# Substitutions in a nanobody directed at a Nonomuraea cavernae protease inhibitor

The surface covered by this nanobody is mostly an exposed loop, bordered by a strand and a helix, on a subtilase-type protease inhibitor from Nonomuraea cavernae. All structures and outcomes described here are computed, not measured.

Target, possibly one domain of the protein: MHIVNRLLLTAAISIPALGAAGAASALASTPVSAGHHARSVLTITVTDSSGKSKAYRLTCDRDGGNHPNATAACDALRSVNGQISKLSRPDAICTREYSPTKVSVKGTWRGANVSFSGSYPNSCLARAAVGAVYPERPR

Starting nanobody, numbered sequentially: QVQLVESGGGLVQPGGRLRLSCAASGFTFSKWVMQWYRQSPGTERELVAAIGVDPSRTDYGDSVKGRFTISRDNAKTTVYLEMNSLKPEDTATYYCSAGRGVEDYWGRGTQVTVSS

Computed backbone of the complex, before any changes:
């Protein structure tokens, strides 16, 4: 099942009396055509060591949302077909300090439900586990 | 049985040199990030140096940059810390660590004392 984004709205015509000078046209919006494939819409929630959470919206295959690096996040997800556990980089160099970080990713990937969560000893290991899906600005 | 055994510590004068070794066994050494930490009494353990699975990827604590060098030998399953221009502030127990994702192994440490 596929979902497309929508767009508003341009005036045009739903009354076929257009041959009568065009000014009699019904209001028509010319919505941007919805895409033909199921959309990917994900909420990424990061909880820091103080227990504060911040949520980010990520859309893919029209890459966007308020994720600070949406295109890289979507590219990472495309490379693993939404299987977030396959993004892990266990060879990443991380310090071993304890500053616990939790990551949750929930929503849909190309129409399929996604529900991922992980708890990590620190944010470096969280970033290593989910790669560019981790919400941070590009370098 | 995983083991990390540090050696090469000792008493040295300021400005001196030491080379620490950490011999590893019981895991696939070449796939693990290797690190050195140190701890003085009453302080938290702090990063000294790290070396990646790719040995060209290294990182150092600010207080040791330019004086200490980490290296690894995968054939000998050993990580090294070459310590130059030692200062009294370098006095600590030095620990070897192996990390892979959330998995850690730690050695028992070797004492380095820098004193006049």
């Amino acid at each position: 099942m596929h979902i497309v984004n929508r767009l508003l709205l341009t005036a045009a015509i739903s009354i076929p009396a257009l041959g009568a000078a065009g000014a009699a046209s019904a209001l028509a919006s010319t919505p941007v055509s919805a895409g033909h494939h199921a959309r990917s819409v994900l909420t990424i929630t990061v909880t820091d060591s103080s227990g504060k959470s911040k949520a980010y919206r990520l859309t893919c295959d029209r890459d966007g949302g308020n994720h600070p690096n949406a295109t890289a996040a979507c590219d990472a997800l495309r490379s693993v077909n939404g299987q977030i556990s396959k993004l892990s980089r266990p060879d990443a160099i991380c310090t071993r300090e304890y500053s616990p970080t939790k990551v949750s990713v929930k929503g849909t990937w190309r129409g399929a439900n996604v529900s991922f969560s992980g708890s990590y000893p620190n944010s470096c290991l969280a970033r290593a586990a989910v790669g560019a899906v981790y919400p941070e600005r590009p370098r | 049985q995983v083991q990390l055994v540090e050696s090469g510590g000792g008493l040295v004068q300021p400005g001196g040199r030491l080379r620490l070794s950490c011999a590893a066994s019981g895991f696939t050494f070449s796939k693990w990030v290797m690190q050195w930490y140190r701890q003085s009494p009453g302080t938290e353990r702090e990063l000294v140096a790290a070396i990646g699975v790719d040995p060209s990827r290294t990182d150092y604590g600010d207080s040791v940059k330019g004086r200490f060098t980490i290296s690894r030998d995968n054939a000998k399953t050993t990580v090294y810390l070459e310590m130059n221009s030692l200062k009294p502030e370098d006095t600590a127990t030095y620990y070897c660590s192996a990390g892979r994702g959330v998995e850690d192994y730690w050695g028992r440490g070797t004492q380095v004392t820098v004193s006049s």

Initially, the binder's CDR1 and CDR2 meet target Asp91 and Ile93, while CDR3 reaches target Pro90, Arg96 and Pro121. Framework residues also lie against target Thr95 and Arg96. Each step modifies the baseline, the best design so far.

## Arg100Gln and Gly101Ser

Together, Arg100Gln and Gly101Ser are expected to weaken the complex greatly. In CDR3, Arg100 rests on target Pro90, and the Gly101 backbone hydrogen-bonds to target Pro90 and Arg96. The variant has no reliable pose. A side chain at 101 may disturb a backbone shape that glycine adopts easily, although either substitution could be responsible.

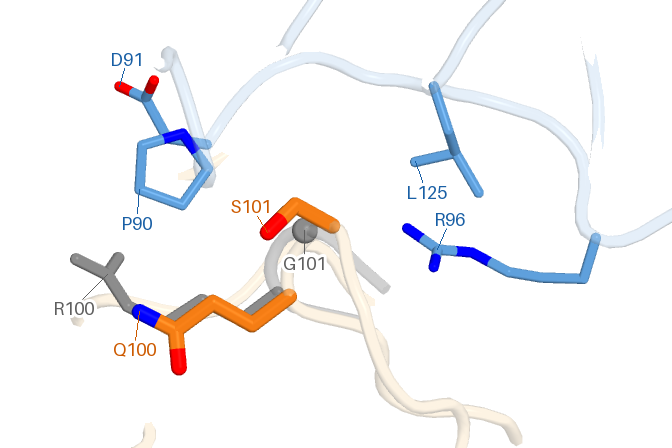
Arg100Gln and Gly101Ser, overlaid on the baseline pose near target Pro90, Asp91 and Arg96, with old side chains gray, new ones orange and target residues blue. Only one of the repeated predictions is pictured each time, with dashes for its possible hydrogen bonds; a bond that most other predictions lack is treated as absent in the text.

## Gly52Val and Gly99Thr

For Gly52Val with Gly99Thr, the predicted result is a large loss of binding. Gly52 in CDR2 grazes target Ile93, and Gly99 in CDR3 grazes target Arg96. The variant cannot be placed with confidence, perhaps because branched side chains need room that these sites lack.

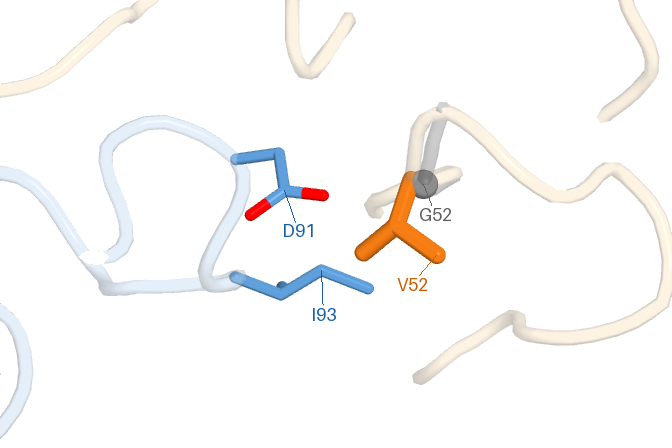
Gly52Val, overlaid on the baseline pose beside target Asp91 and Ile93.

## Ile51Val and Val53Tyr

Ile51Val and Val53Tyr modify CDR2, and modelled affinity falls sharply. Ile51 only brushes target Ile93, whereas Val53 lies against target Asp91. No dependable pose emerges. Tyrosine may be too bulky for the valine's place, though shortening residue 51 could also matter.

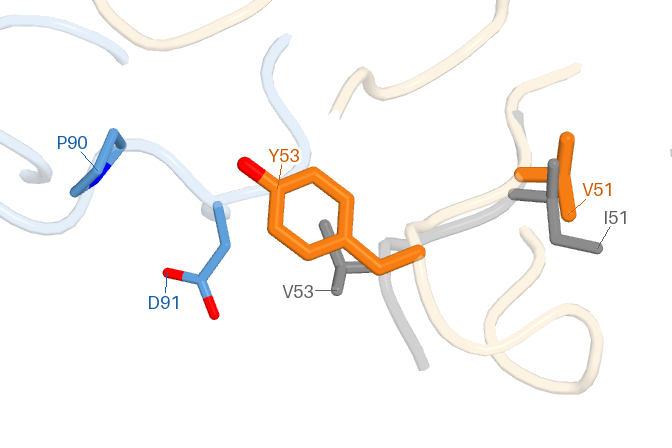
Val53Tyr and Ile51Val, with target Pro90 and Asp91.

## Glu103Lys and Asp104Glu

With Glu103Lys and Asp104Glu in CDR3, the nanobody is predicted to be a stronger binder. Residue 103 makes only glancing contact with target Arg96 before and after. Asp104 packs and forms a salt bridge with that arginine, whereas Glu104 hardly reaches it, so the contacts do not explain the gain. Both substitutions enter the baseline.

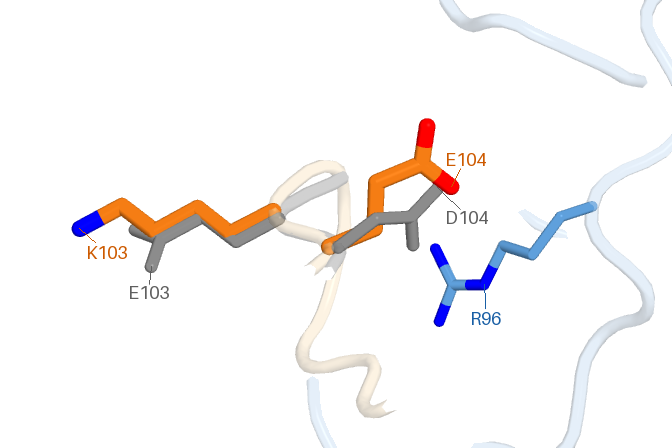
Asp104Glu and Glu103Lys, with target Arg96.

## Val33Glu and Arg100Ser

The computed effect of Val33Glu with Arg100Ser is to reduce binding severely. In the baseline, CDR1 Val33 sits against target Asp91 and Ile93, and Arg100 against target Pro90. The variant's placement is uncertain. Glutamate plausibly suits neither an acidic nor a hydrophobic neighbour, and serine offers proline little surface.

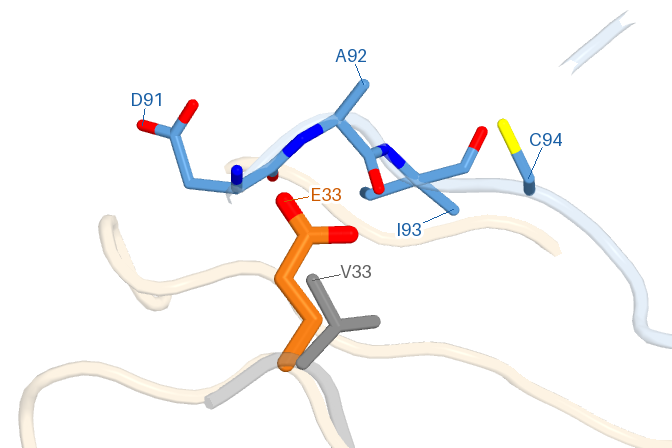
Val33Glu, overlaid on the baseline pose beside target Asp91, Ala92, Ile93 and Cys94.

## Val33Ile and Ala50Tyr

Val33Ile combined with Ala50Tyr is expected to leave the complex far weaker. Val33 already contacts target Ile93, which CDR2 Ala50 touches lightly. Enlarging both binder residues may crowd this part of the loop, but no trustworthy pose is available to confirm it.

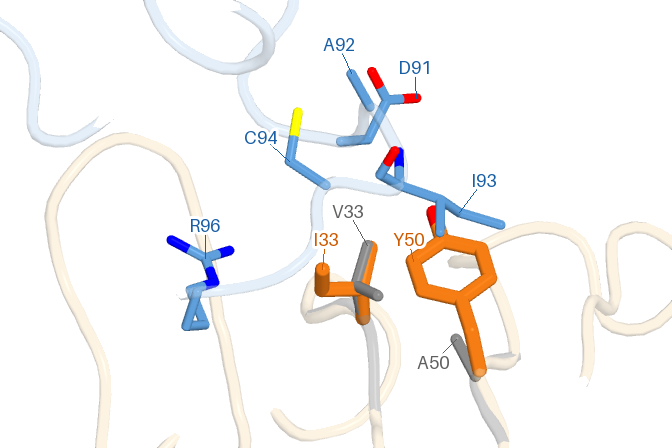
Val33Ile and Ala50Tyr, overlaid on the baseline pose near target Asp91, Ile93 and Arg96.

## Val53His and Arg57Phe

For the CDR2 pair Val53His and Arg57Phe, the prediction is binding far below the baseline. Val53 packs against target Asp91 and Arg57 against target Ile93, and the variant finds no convincing pose. Rigid rings may fit poorly where a compact valine and a flexible arginine sit.

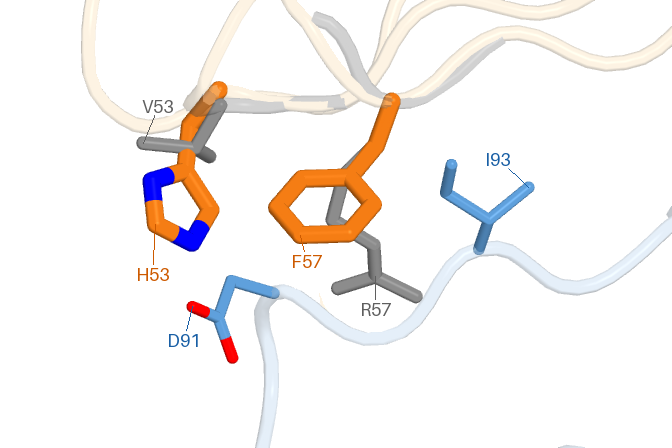
Arg57Phe and Val53His, overlaid on the baseline pose beside target Asp91 and Ile93.

## Arg100Ile and Lys103Asp

Arg100Ile and Lys103Asp alter CDR3, and predicted affinity drops steeply. Arg100 lies on target Pro90, Lys103 skims target Arg96, and the variant cannot be reliably positioned. Isoleucine, like glutamine and serine, may lack arginine's reach or charge, but restoring an acid at 103 could also contribute.

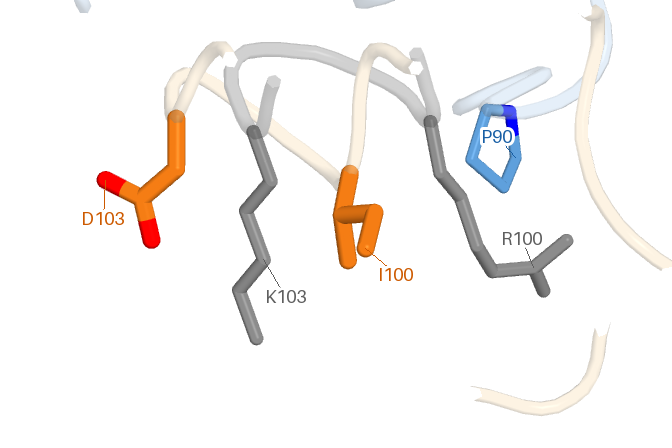
Arg100Ile and Lys103Asp, overlaid on the baseline pose near target Pro90.

## Val53Leu and Gly101Ile

Carrying Val53Leu and Gly101Ile, the nanobody is modelled as a much weaker binder. With the pose unresolved, neither the contact of residue 53 with target Asp91 nor the backbone bonds of residue 101 to target Pro90 and Arg96 can be confirmed. Both substitutions add bulk, which may obstruct a close approach.

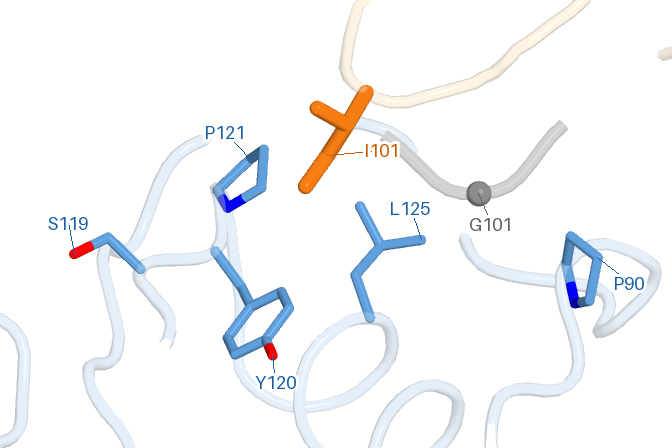
Gly101Ile, overlaid on the baseline pose near target Pro90, Tyr120, Pro121 and Leu125.

## Arg57Thr and Gly99Thr

What Arg57Thr and Gly99Thr do to predicted binding is reduce it greatly. Arg57 rests against target Ile93 and Gly99 brushes target Arg96, while the variant has no well-defined placement. Gly99Thr has now accompanied a large loss with different partners, which casts suspicion on it without clearing Arg57Thr.

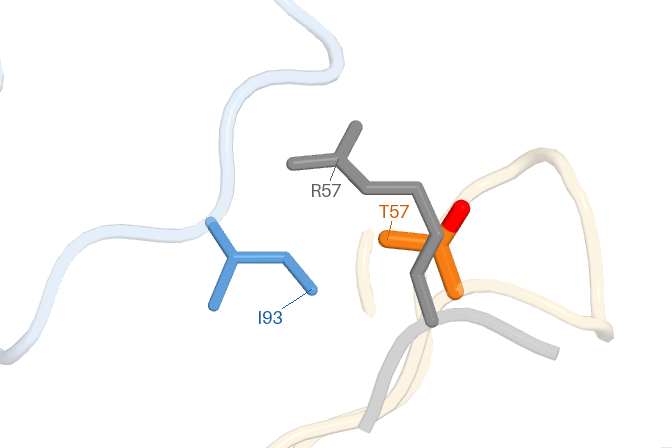
Arg57Thr, with target Ile93.

## Gly99Leu and Gly101Ala

Gly99Leu and Gly101Ala are expected to weaken the complex considerably. These CDR3 glycines lie by target Arg96, with Gly101 also bonded to the backbone of target Pro90. No credible pose remains, consistent with a loop that needs glycine's small size or conformational freedom.

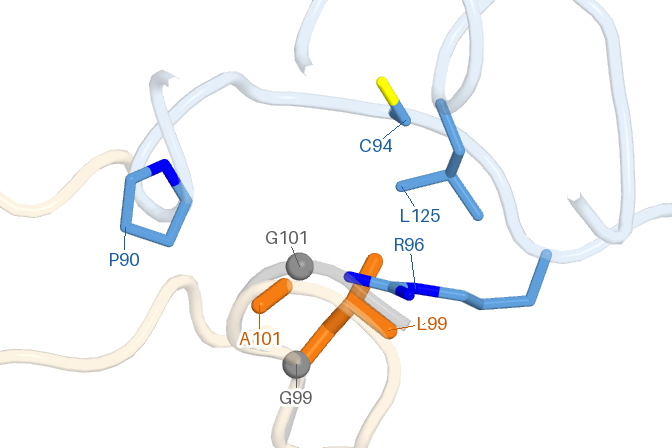
Gly101Ala and Gly99Leu, overlaid on the baseline pose near target Pro90, Cys94, Arg96 and Leu125.

## Asp59Tyr and Ser97Glu

For Asp59Tyr with Ser97Glu, the computed result is a gain in binding over the baseline. Neither original residue contacts the target consistently. Tyr59 in CDR2 now packs against target Ile93, while Glu97 in CDR3 lies along target Arg96 and forms a salt bridge with it. Binder Glu104 also settles against that arginine. Added hydrophobic cover and charge pairing could each help, and both substitutions are carried forward.

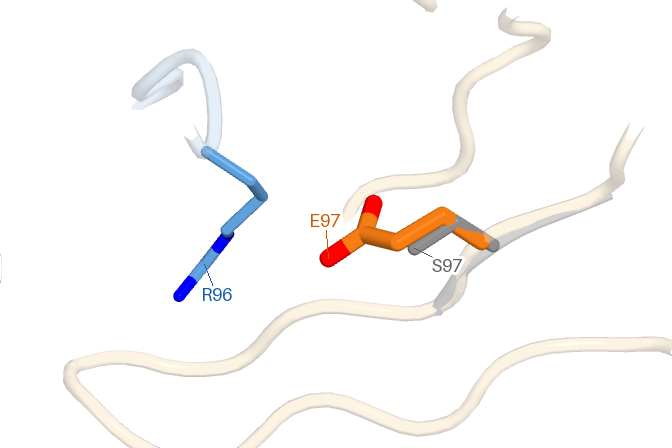
Ser97Glu, with target Arg96.

## Val33Ala and Arg57Phe

With Val33Ala and Arg57Phe, modelled affinity falls a long way. Val33 and Arg57 both contact target Ile93 in the baseline, and the variant's position is uncertain. Since smaller, larger and charged replacements at 33 all accompany losses, valine may be a close fit, though Arg57Phe is also a repeated suspect.

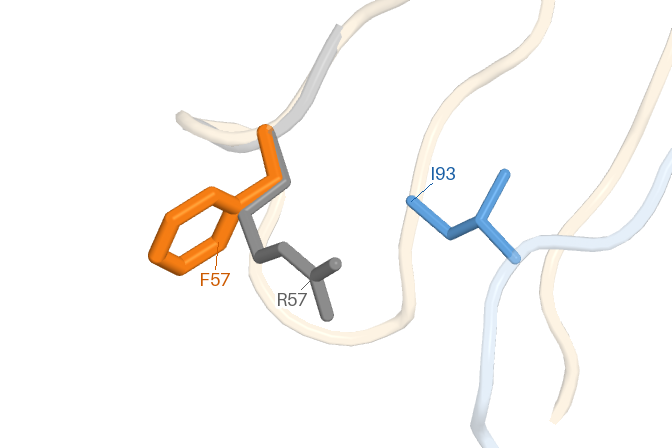
Arg57Phe, overlaid on the baseline pose beside target Ile93.

## Ile51Met and Gly101Asp

The Ile51Met and Gly101Asp variant is predicted to be a far weaker binder. Met51 grazes target Ile93, where Ile51 has no persistent contact. Asp101 retains the backbone bonds to target Pro90 and Arg96, packs against Pro90 and adds a hydrogen bond to target Ser88. These additions do not explain the loss, but the pose shifts, suggesting that the new side chains are accommodated only by displacing the binder.

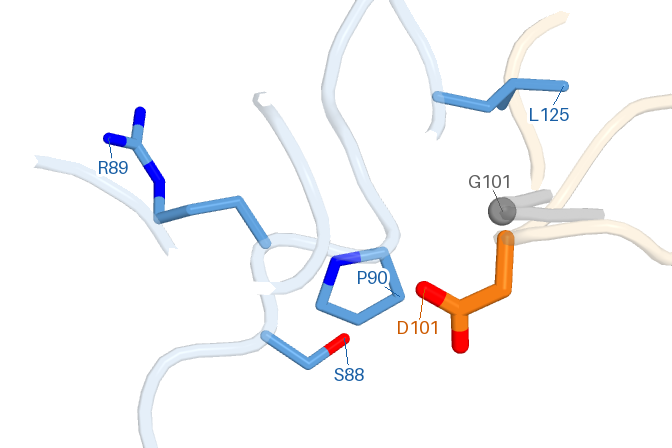
Gly101Asp, with target Ser88, Arg89, Pro90 and Leu125.

## Ile51Phe and Glu104Gln

The expected effect of Ile51Phe with Glu104Gln is a large reduction in binding. Residue 51 has no stable target contact in either form. Glu104 packs and forms a salt bridge with target Arg96, whereas neutral Gln104 scarcely touches it. Binder Glu97 also loses its packing there, although framework Leu47 gains contact with target Thr95. Lost charge pairing is a plausible cause, but Phe51 may also disturb CDR2.

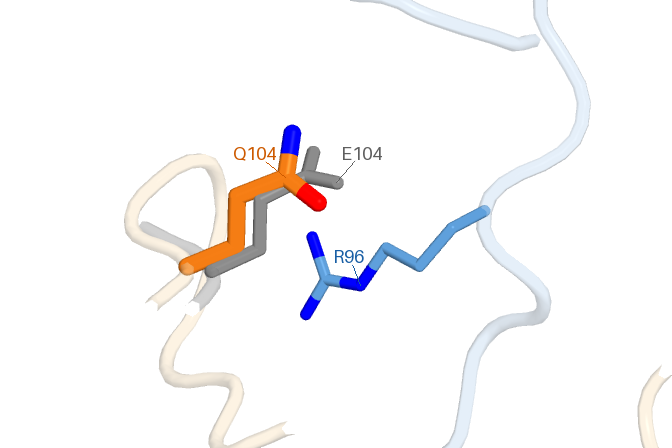
Glu104Gln, with target Arg96.

## The resulting design and what the target favours

The best design combines Asp59Tyr, Ser97Glu, Glu103Lys and Asp104Glu. It has a confidently modelled interface and is predicted to bind far better than the starting nanobody.

Final sequence: QVQLVESGGGLVQPGGRLRLSCAASGFTFSKWVMQWYRQSPGTERELVAAIGVDPSRTYYGDSVKGRFTISRDNAKTTVYLEMNSLKPEDTATYYCEAGRGVKEYWGRGTQVTVSS

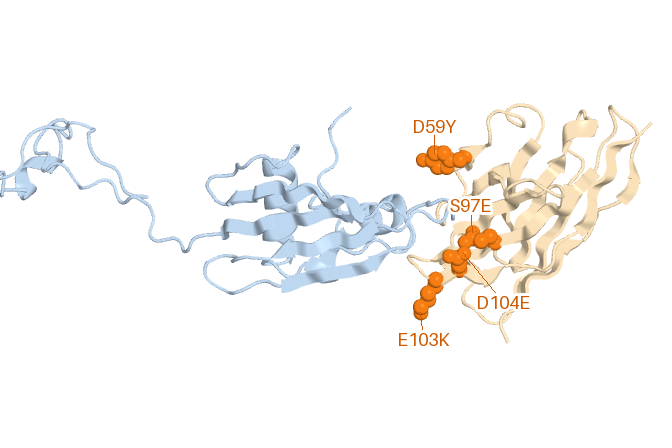
The final complex, with the target pale blue, the binder pale orange and side chains that differ from the start as orange spheres.

The predictions favour surrounding target Arg96 with glutamates at binder positions 97 and 104, alongside the aromatic framework residues Tyr37 and Trp106. Target Ile93 suits nonpolar cover from binder Val33, Tyr59 and the long chain of Arg57. Binder Val53 meets target Asp91, Arg100 meets Pro90 and Val102 meets Pro121. Hydrogen bonds from binder Gln35, Tyr37 and Gly101 hold the target backbone at Cys94, Arg96 and Pro90, respectively. Binder Lys103 is retained without an evident contact role.

The predictions disfavour side chains at binder glycines 52, 99 and 101, extra bulk at 50 and 53, replacement of Val33, Ile51, Arg57 or Arg100, and loss of the charge at 104. Because every substitution comes paired with another, these preferences remain inferences. Overall, they favour keeping the small residues near the target loop and adding contacts from positions that have yet to reach it.